Biochemist: Our target is the SCP2 sterol-binding domain-containing protein from Glycomycetaceae, and the binder is an 85-residue minibinder.
Target sequence: MATVAECRQILEKMVGSADSKVEKYEGLKDFKRSLVCDITDLGVSFRGVIDDGRFSNLDEGDDPDAEVRMSIASDDLVKVKKKELSPAKALLTGKVKIKASVKDLNRLRKALKVD
Starting binder sequence: MSKKELFKELDELLEEQFELVEKAEGNSSVPKSVIEAARANLRKNASYDIFAPLSDGDDSDLSDEEIEALIKRVRESIERLKAAL

In silico complex, binder last:
């Protein structure tokens, strides 16, 4: 079980890495969504906003009206950071869950498929 | 079939599934349970397609069997949607 502070640091690094790739994600222009990430075993949430493919306003707390919601246990988040658990395998095994509209998922799917 | 070919097939099937879900949502004769099952299937499989390129390396750590199972489930969802439309 990781701490809330450890989970915040991991999420902050993931946000920073995603922002460094924002030029590749032209399909996310004019895409603004509120986000929540629930840390299920700790009973805490982190919230933020994606806007024009950039993440901002990372803060501790729930947003019950969040347009995109993800959940992960603290230990699994650490494993993802350590590359002991890939995000794809985490989704397959149910360790990460995503709730978003079908349209938002399809737009994210198309926008993030760069080669 | 290579993993690239499997992911290409999955991507094409997901696009067809998305179109059929939208069509079914606009058709009051389609049972809501069919639409909800297709949404759940699409949500899971689209999420895999989103995250597969973000893994280290060019290949996902999903096995060919895992990808083929996803493809099979998307095809089954498409068949159910077509039958309800």
């Amino acid at each position: 079980m990781a701490t809330v502070a450890e989970c915040r640091q991991i999420l902050e690094k993931m946000v920073g890495s995603a922002d460094s790739k924002v030029e590749k994600y032209e399909g996310l222009k004019d895409f603004k969504r509120s986000l929540v990430c629930d840390i299920t075993d700790l009973g805490v949430s982190f919230r933020g906003v994606i806007d024009d493919g950039r993440f901002s306003n990372l803060d501790e707390g729930d947003d019950p009206d969040a347009e995109v919601r993800m959940s992960i246990a603290s230990d699994d988040l650490v494993k993802v950071k350590k590359k002991e658990l890939s995000p794809a395998k985490a989704l397959l095994t149910g360790k990460v869950k995503i709730k978003a509209s079908v349209k938002d998922l399809n737009r994210l799917r198309k926008a993030l498929k760069v080669d | 079939m290579s993993k690239k070919e499997l992911f290409k097939e999955l991507d094409e099937l997901l696009e067809e599934q998305f179109e059929l879900v939208e069509k079914a949502e606009g058709n009051s004769s389609v049972p809501k349970s069919v639409i909800e099952a297709a949404r759940a299937n699409l949500r899971k499989n689209a999420s895999y397609d989103i995250f597969a390129p973000l893994s280290d390396g060019d290949d996902s750590d999903l096995s060919d069997e895992e990808i083929e199972a996803l493809i099979k489930r998307v095809r089954e969802s498409i068949e159910r949607l077509k039958a309800a439309l």
Every structure and every effect we discuss comes from a structure prediction model judging the interface, and no experiment has confirmed any of it.

Biochemist: The starting design is our first reference. Take tryptophan in place of Asp11, on the binder's first helix. Tighter or looser binding?

Structural biologist: Neither, really, by the prediction. Asp11 forms a salt bridge with the target's Arg109. Trp11 gives that up and lies against Arg109 and Lys113 instead, while the binder's Asp49 loses its salt bridge with Lys113. Presumably the broad aromatic surface makes up for the missing charge. The reference stays as it was.

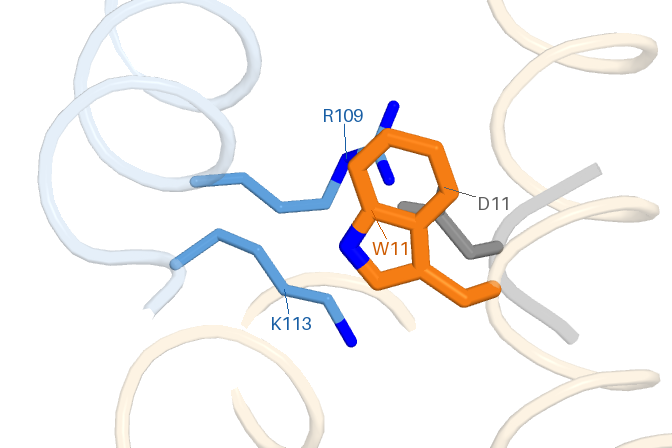
Close-up of tryptophan (orange) in place of Asp11 (gray), with the target's Arg109 and Lys113 in blue. In every panel, a dashed line is a polar contact in that particular model; the text counts only contacts that most of the models share.

Biochemist: Next, a double substitution: isoleucine in place of Leu42, on the second helix, and serine in place of Asp61, in the loop before the third. How does the pair change affinity for the target?

Structural biologist: It probably leaves it unchanged. Ile42 rests on the target's Val102 just as Leu42 does, one greasy side chain for another. Asp61 hydrogen-bonds to Ser86, whereas the shorter Ser61 only grazes Ser86 and Lys89. Elsewhere, the binder's Leu70 picks up Leu92. The reference is unchanged.

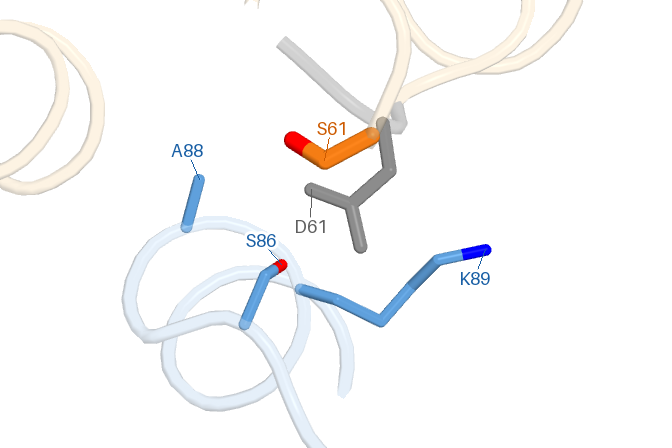
Close-up of serine in place of Asp61, with the target's Ser86, Ala88 and Lys89.

Biochemist: What happens to binding of the target when the binder carries aspartate in place of Arg43, on the second helix?

Structural biologist: Binding probably stays level, even with the charge reversed. Arg43 hydrogen-bonds to the backbone of the target's Ala100 and leans on Leu105; Asp43 merely brushes Ile98 and Leu105. The neighbouring Arg39 takes over the bond to Ala100's backbone, which may be why the loss is absorbed. We keep the reference.

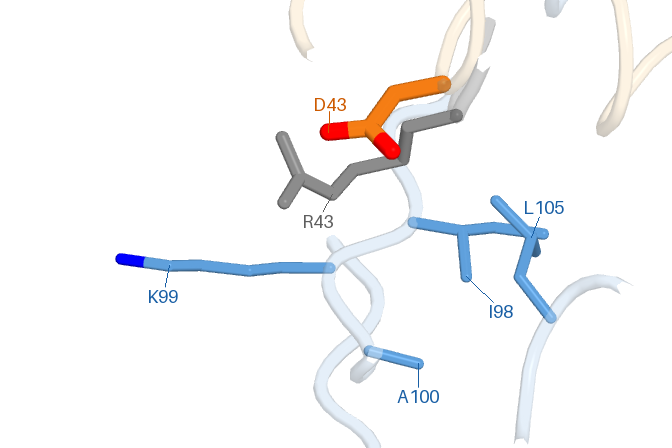
Close-up of aspartate in place of Arg43, with the target's Ile98, Lys99, Ala100 and Leu105.

Biochemist: Now aspartate in place of Glu22, on the first helix, together with leucine in place of Ile50, on the second. My colleague thinks this variant binds the target more poorly than the reference. Is that true?

Structural biologist: No, the two are predicted to be comparable. Glu22 hardly meets the target's Lys103, and the shorter Asp22 has no lasting contact at all. Leu50 keeps Ile50's place against Leu108 and Arg109 and adds Leu112. Both changes are conservative, which probably explains the small effect. Neither is carried forward.

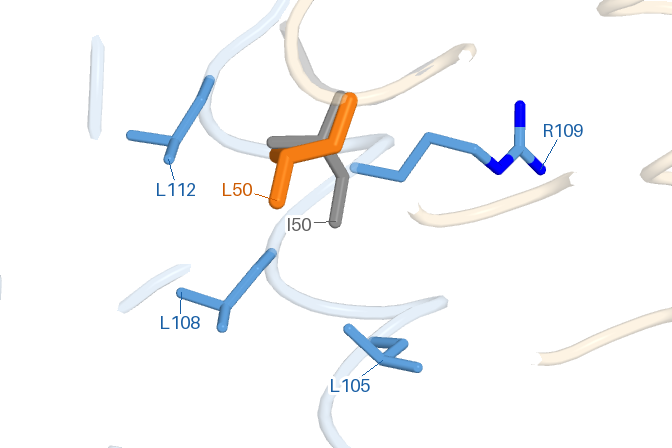
Close-up of leucine in place of Ile50, with the target's Leu105, Leu108, Arg109 and Leu112.

Biochemist: Rank this pair against the reference: glutamate in place of Phe7, on the first helix, and isoleucine in place of Leu62, in the loop leading to the third. Which binds the target more strongly?

Structural biologist: The variant appears stronger, a plain predicted gain. The contacts don't explain it well. Residue 7 has no steady contact with the target before or after, and Ile62 covers the same Ala88, Lys89 and Leu92 as Leu62. Leu70 gains Leu92, while Asp56 loses a salt bridge with Lys83. The two were tried together, so neither can claim the credit. Both Glu7 and Ile62 enter the reference.

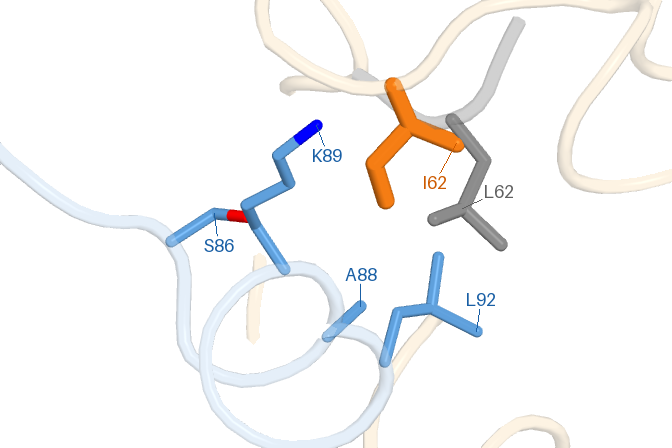
Close-up of isoleucine in place of Leu62, with the target's Ser86, Ala88, Lys89 and Leu92.

Biochemist: On that new reference, phenylalanine in place of Tyr48, on the second helix. Tighter or looser binding?

Structural biologist: Neither, as far as the model can tell. Tyr48 lies against the target's Ala88 and Leu92, and Phe48 does the same. The hydroxyl makes no bond to the target here, so its loss probably costs little. Tyr48 stays in the reference.

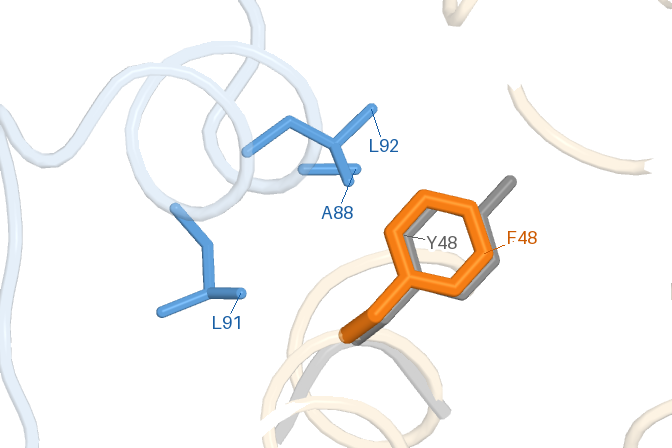
Close-up of phenylalanine in place of Tyr48, with the target's Ala88, Leu91 and Leu92.

Biochemist: How does methionine in place of Glu66, on the third helix, change affinity for the target?

Structural biologist: It probably leaves it unchanged. Glu66 forms a salt bridge with the target's Lys89 and touches Leu92. Met66 loses the charge but still covers both residues. Its greasy, flexible chain likely suits Leu92 well enough to offset the lost salt bridge. The reference keeps Glu66.

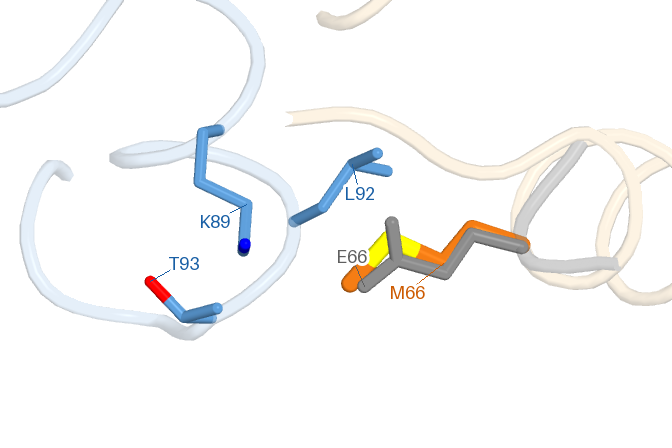
Close-up of methionine in place of Glu66, with the target's Lys89, Leu92 and Thr93.

Biochemist: What happens to binding when the binder carries glutamate in place of Arg39, on the second helix, and histidine in place of Ile62, in the loop?

Structural biologist: Binding probably deteriorates. Glu39 still rests on the target's Val102. His62 gains a hydrogen bond to Ser86 and keeps Ala88 and Lys89, but loses Leu92. Phe18 also lets go of Leu105 and Arg109. Trading a greasy side chain for a polar one beside Leu92 may be part of the cost, though the pair can't be separated. Neither is kept.

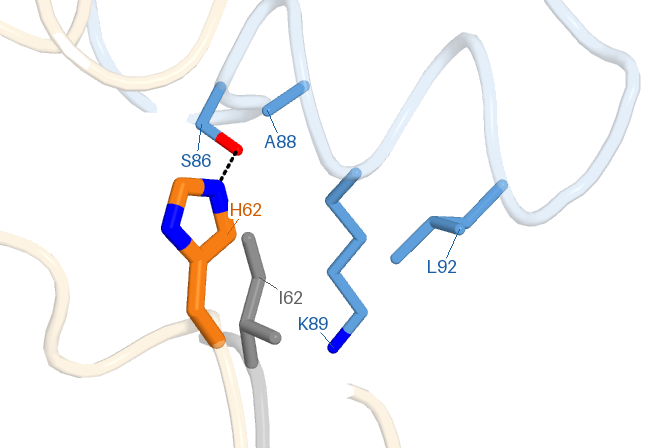
Close-up of histidine in place of Ile62, with the target's Ser86, Ala88, Lys89 and Leu92.

Biochemist: Valine in place of Asp58, in the loop, with aspartate in place of Glu66, on the third helix. My colleague expects weaker binding than the reference. Do you agree?

Structural biologist: No, I'd call the predicted binding comparable. Asp58 only skims the target's Ser86, while Val58 settles against Lys83 and Ser86. Asp66 keeps both the salt bridge with Lys89 and the contact with Leu92, as expected when the charge is preserved. Phe51 gains Met70 and Leu42 loses Val102. The reference stands.

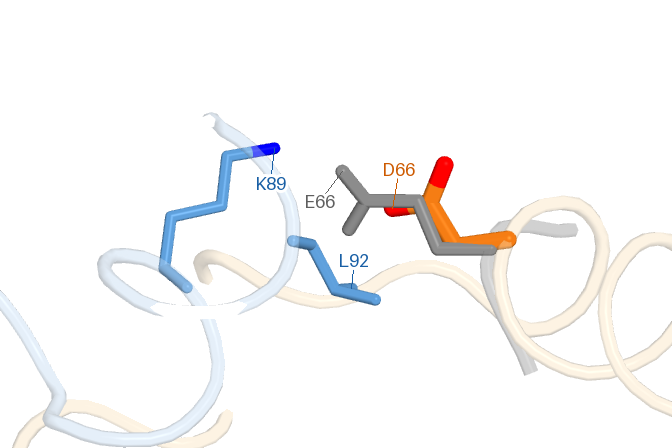
Close-up of aspartate in place of Glu66, with the target's Lys89 and Leu92.

Biochemist: Rank this pair on the first helix against the reference: glutamate in place of Leu14 and histidine in place of Phe18. Which binds the target more strongly?

Structural biologist: The reference, according to the prediction. Glu14 still lies against the target's Arg109, as Leu14 does, but no salt bridge appears. His18 holds Val102, Leu105 and Asn106 and loses Arg109. Two greasy side chains have become polar, which probably weakens the nonpolar packing. Which one matters more is unknown. Leu14 and Phe18 remain.

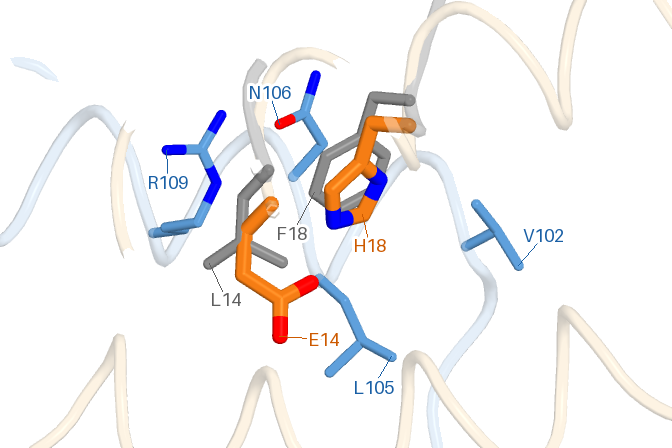
Close-up of glutamate in place of Leu14 and histidine in place of Phe18, with the target's Val102, Leu105, Asn106 and Arg109.

Biochemist: Lysine in place of Ser47, on the second helix: tighter or looser binding?

Structural biologist: Looser, by the prediction, and this substitution stands alone. Ser47 sits against the target's Leu91. Lys47 keeps that contact, adds Ile98 and hydrogen-bonds to Ile98's backbone. Yet Phe18 loses Leu105, Ile50 loses Leu112 and Glu66 loses Leu92. A long, charged chain probably fits poorly between greasy neighbours, whatever bond it gains. Ser47 stays.

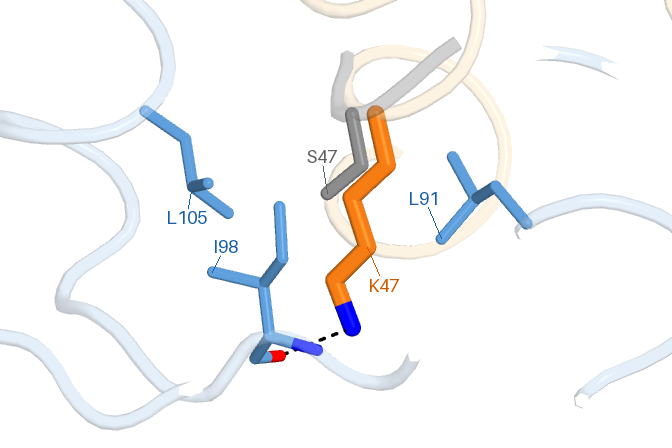
Close-up of lysine in place of Ser47, with the target's Leu91, Ile98 and Leu105.

Biochemist: How does glutamine in place of Arg43 plus isoleucine in place of Phe51, both on the second helix, change affinity?

Structural biologist: It probably leaves it unchanged. Gln43 keeps Leu105 and hydrogen-bonds to the backbone of the target's Ala100. Phe51 touches Pro87, Leu91 and Val96; Ile51 swaps Val96 for Ala88. A greasy side chain still fills the greasy site, which likely keeps things even. The reference doesn't change.

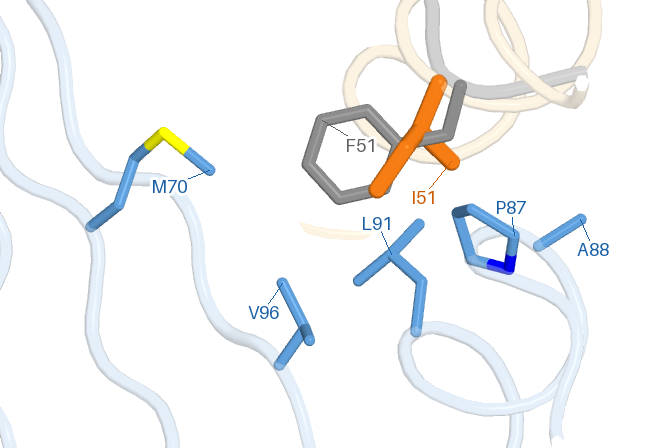
Close-up of isoleucine in place of Phe51, with the target's Met70, Pro87, Ala88, Leu91 and Val96.

Biochemist: What happens to binding when the binder carries serine in place of Glu15, on the first helix?

Structural biologist: Binding probably stays level. Glu15 forms salt bridges with the target's Arg109 and Lys110; Ser15 keeps only a hydrogen bond to Arg109. Phe18 loses Leu105, while Asp56 gains a salt bridge with Lys83. That new charge pair may help balance the loss. Glu15 is retained.

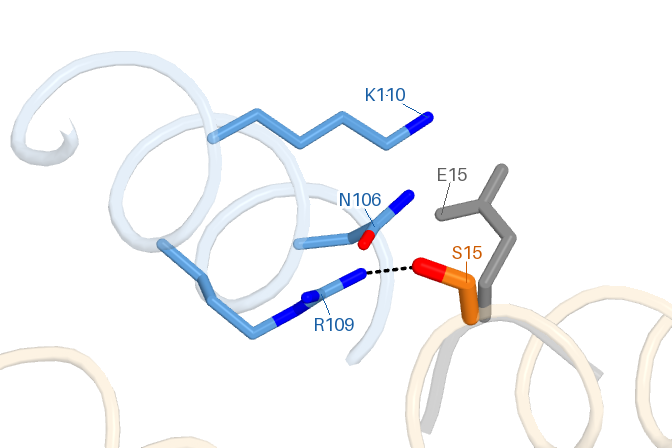
Close-up of serine in place of Glu15, with the target's Asn106, Arg109 and Lys110.

Biochemist: Phenylalanine in place of Leu42, on the second helix. My colleague thinks this variant binds more poorly than the reference. What is your opinion?

Structural biologist: I disagree: it is predicted to bind more strongly, by a plain margin, and the change is a single one. Leu42 reaches only the target's Val102; Phe42 covers Val102 and Asn106. Nearby, Phe18 trades Leu105 and Arg109 for Lys103, and Glu22 gains a salt bridge with Lys103. The larger aromatic ring probably covers more of this surface. Phe42 joins the reference.

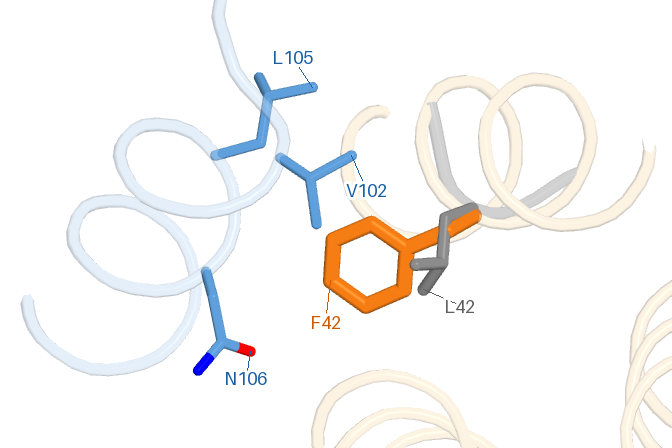
Close-up of phenylalanine in place of Leu42, with the target's Val102, Leu105 and Asn106.

Biochemist: With Phe42 in the reference, rank tyrosine in place of Phe42 plus phenylalanine in place of Leu54, near the end of the second helix. Which binds more strongly?

Structural biologist: Neither; they look equivalent in the model. Tyr42 keeps Val102 and Asn106 and adds hydrogen bonds to the target's Asn106 and Arg109. Leu54 grazes Pro87, and Phe54 grazes Tyr25 instead. Asp11 loses its salt bridge with Lys113, which may offset the new bonds. Phe42 and Leu54 stay.

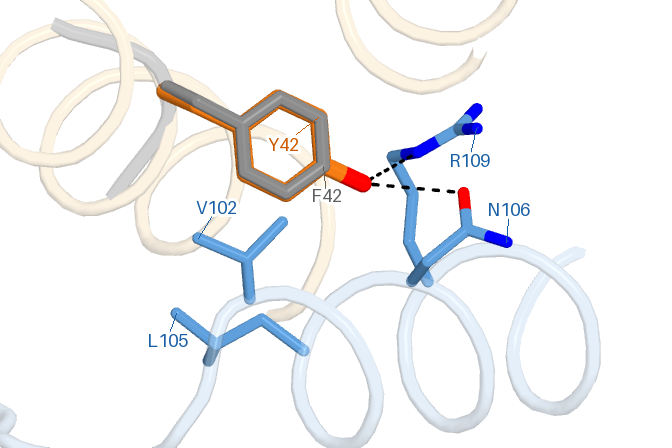
Close-up of tyrosine in place of Phe42, with the target's Val102, Leu105, Asn106 and Arg109.

Biochemist: Two neighbours on the second helix: lysine in place of Arg43 and phenylalanine in place of Lys44. Tighter or looser?

Structural biologist: Tighter, and by a large predicted margin. Lys43 gives up the bond to Ala100's backbone but lies along the target's Val102 and Leu105. Lys44 scarcely meets Leu91 and Leu92, whereas Phe44 sits firmly on Leu91. Ala46 gains Leu105 and Arg109, and Glu15 gains a hydrogen bond to Asn106. An aromatic ring against Leu91 is a likely contributor, but the pair was never split. Both are carried forward.

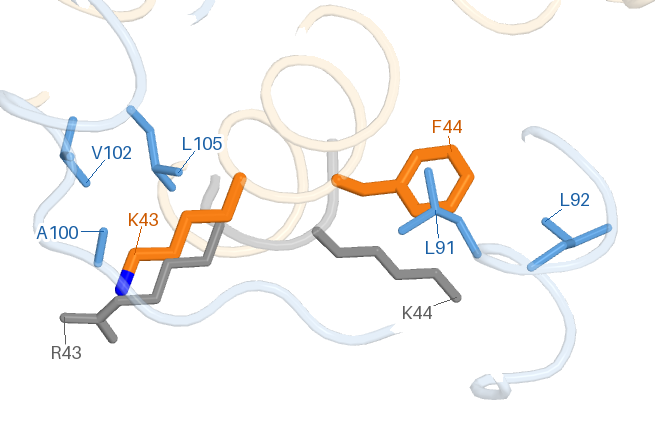
Close-up of lysine in place of Arg43 and phenylalanine in place of Lys44, with the target's Leu91, Leu92, Ala100, Val102 and Leu105.

Biochemist: On this reference, how does asparagine in place of Phe51 with glutamate in place of Leu54, both on the second helix, change affinity?

Structural biologist: It probably lowers it, and by a lot. Phe51 nestles among the target's Met70, Val80, Pro87 and Val96, and Leu54 touches Ala18. Asn51 and Glu54 hold nothing steadily, and the whole binder shifts on the target. Polar side chains probably can't replace greasy ones in this nonpolar patch. The share of each is unresolved, and neither is kept.

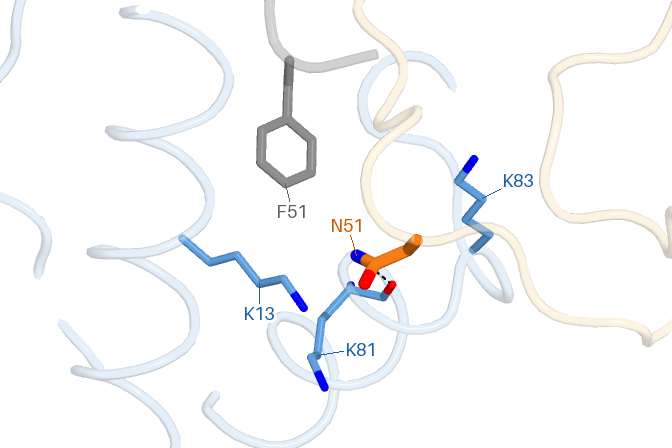
Close-up of asparagine in place of Phe51, the old binder laid onto the new pose, with the target's Lys13, Lys81 and Lys83.

Biochemist: What happens to binding with aspartate in place of Glu15, on the first helix, and leucine in place of Phe51, on the second?

Structural biologist: Binding probably stays level. Asp15 keeps the salt bridges with the target's Arg109 and Lys110 but drops the hydrogen bond to Asn106. Leu51 leaves Met70, Val80 and Val96, keeps Pro87, and meets Ala88, Leu91 and Ile98. Charge is preserved at one site and greasiness at the other, which likely explains the even result. The reference holds.

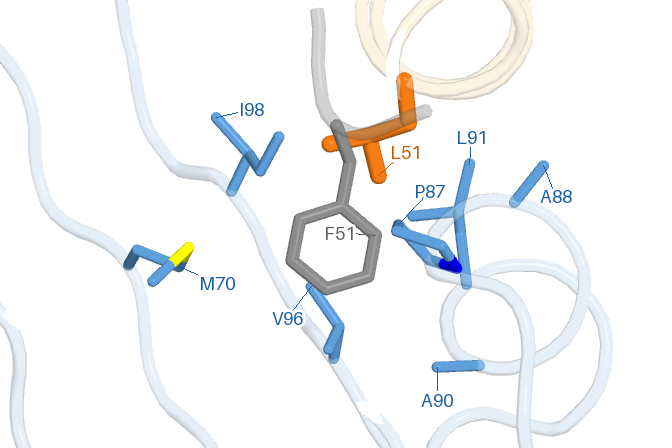
Close-up of leucine in place of Phe51, with the target's Met70, Pro87, Ala88, Ala90, Leu91, Val96 and Ile98.

Biochemist: Valine in place of Glu15, plus tyrosine in place of Pro53, on the second helix. My colleague thinks it binds more poorly than the reference. True?

Structural biologist: Yes, the prediction agrees with your colleague. Val15 loses the salt bridges with Arg109 and Lys110 and the bond to Asn106, and only skims Arg109. Tyr53 keeps the target's Leu112 and adds Lys21. An uncharged side chain facing two positive residues is a plausible cause, but Tyr53 may share the blame. Neither is adopted.

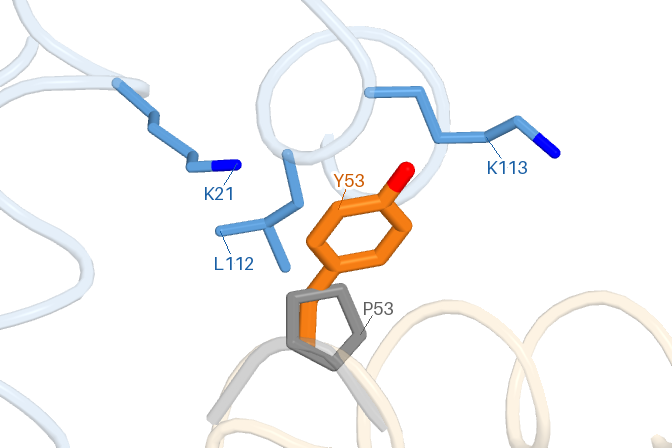
Close-up of tyrosine in place of Pro53, with the target's Lys21, Leu112 and Lys113.

Biochemist: So which design leads overall?

Structural biologist: The one carrying Glu7, Phe42, Lys43, Phe44 and Ile62. It is predicted to bind far better than the starting design, and its modelled interface is a confident one.
Final binder sequence: MSKKELEKELDELLEEQFELVEKAEGNSSVPKSVIEAARANFKFNASYDIFAPLSDGDDSDISDEEIEALIKRVRESIERLKAAL

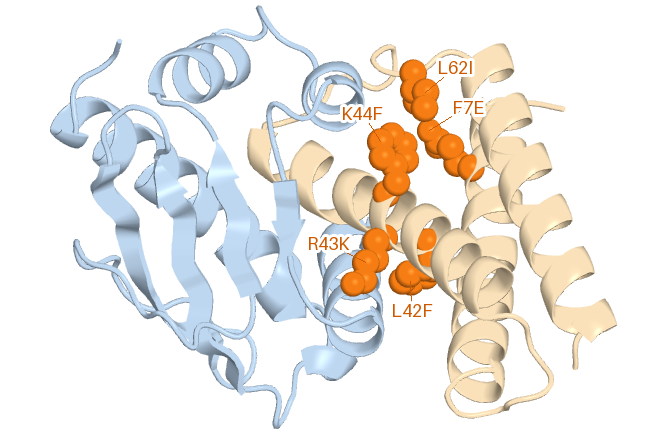
The whole final complex, target in pale blue and binder in pale orange, with the side chains that differ from the start as orange spheres.

Biochemist: What, then, does this target want from a binder?

Structural biologist: The predictions favor a greasy second helix. Position 42, against Val102 and Asn106, gives the clearest lesson: phenylalanine alone improves on leucine. Position 44 seems to suit phenylalanine against Leu91, though it was tried only alongside Lys43. Position 43 itself tolerates several side chains. Position 51 accepts phenylalanine, isoleucine or leucine; asparagine there, paired with Glu54, goes with a collapse in predicted binding. Position 47 wants something small, since lysine alone does harm.

On the first helix, keep Leu14 and Phe18 greasy, with the caveat that their polar replacements were tested only together. Position 15 faces Arg109 and Lys110, where acidic residues or serine hold up; valine does not, though it came with Tyr53.

Near the third helix, a greasy residue at 62 looks safer than histidine, again from paired changes. The salt bridge from position 66 to Lys89 appears dispensable, as methionine does equally well. Above all, avoid putting polar or charged side chains into the nonpolar patch around Pro87, Leu91 and Val96, and don't count on one added hydrogen bond to repay lost packing.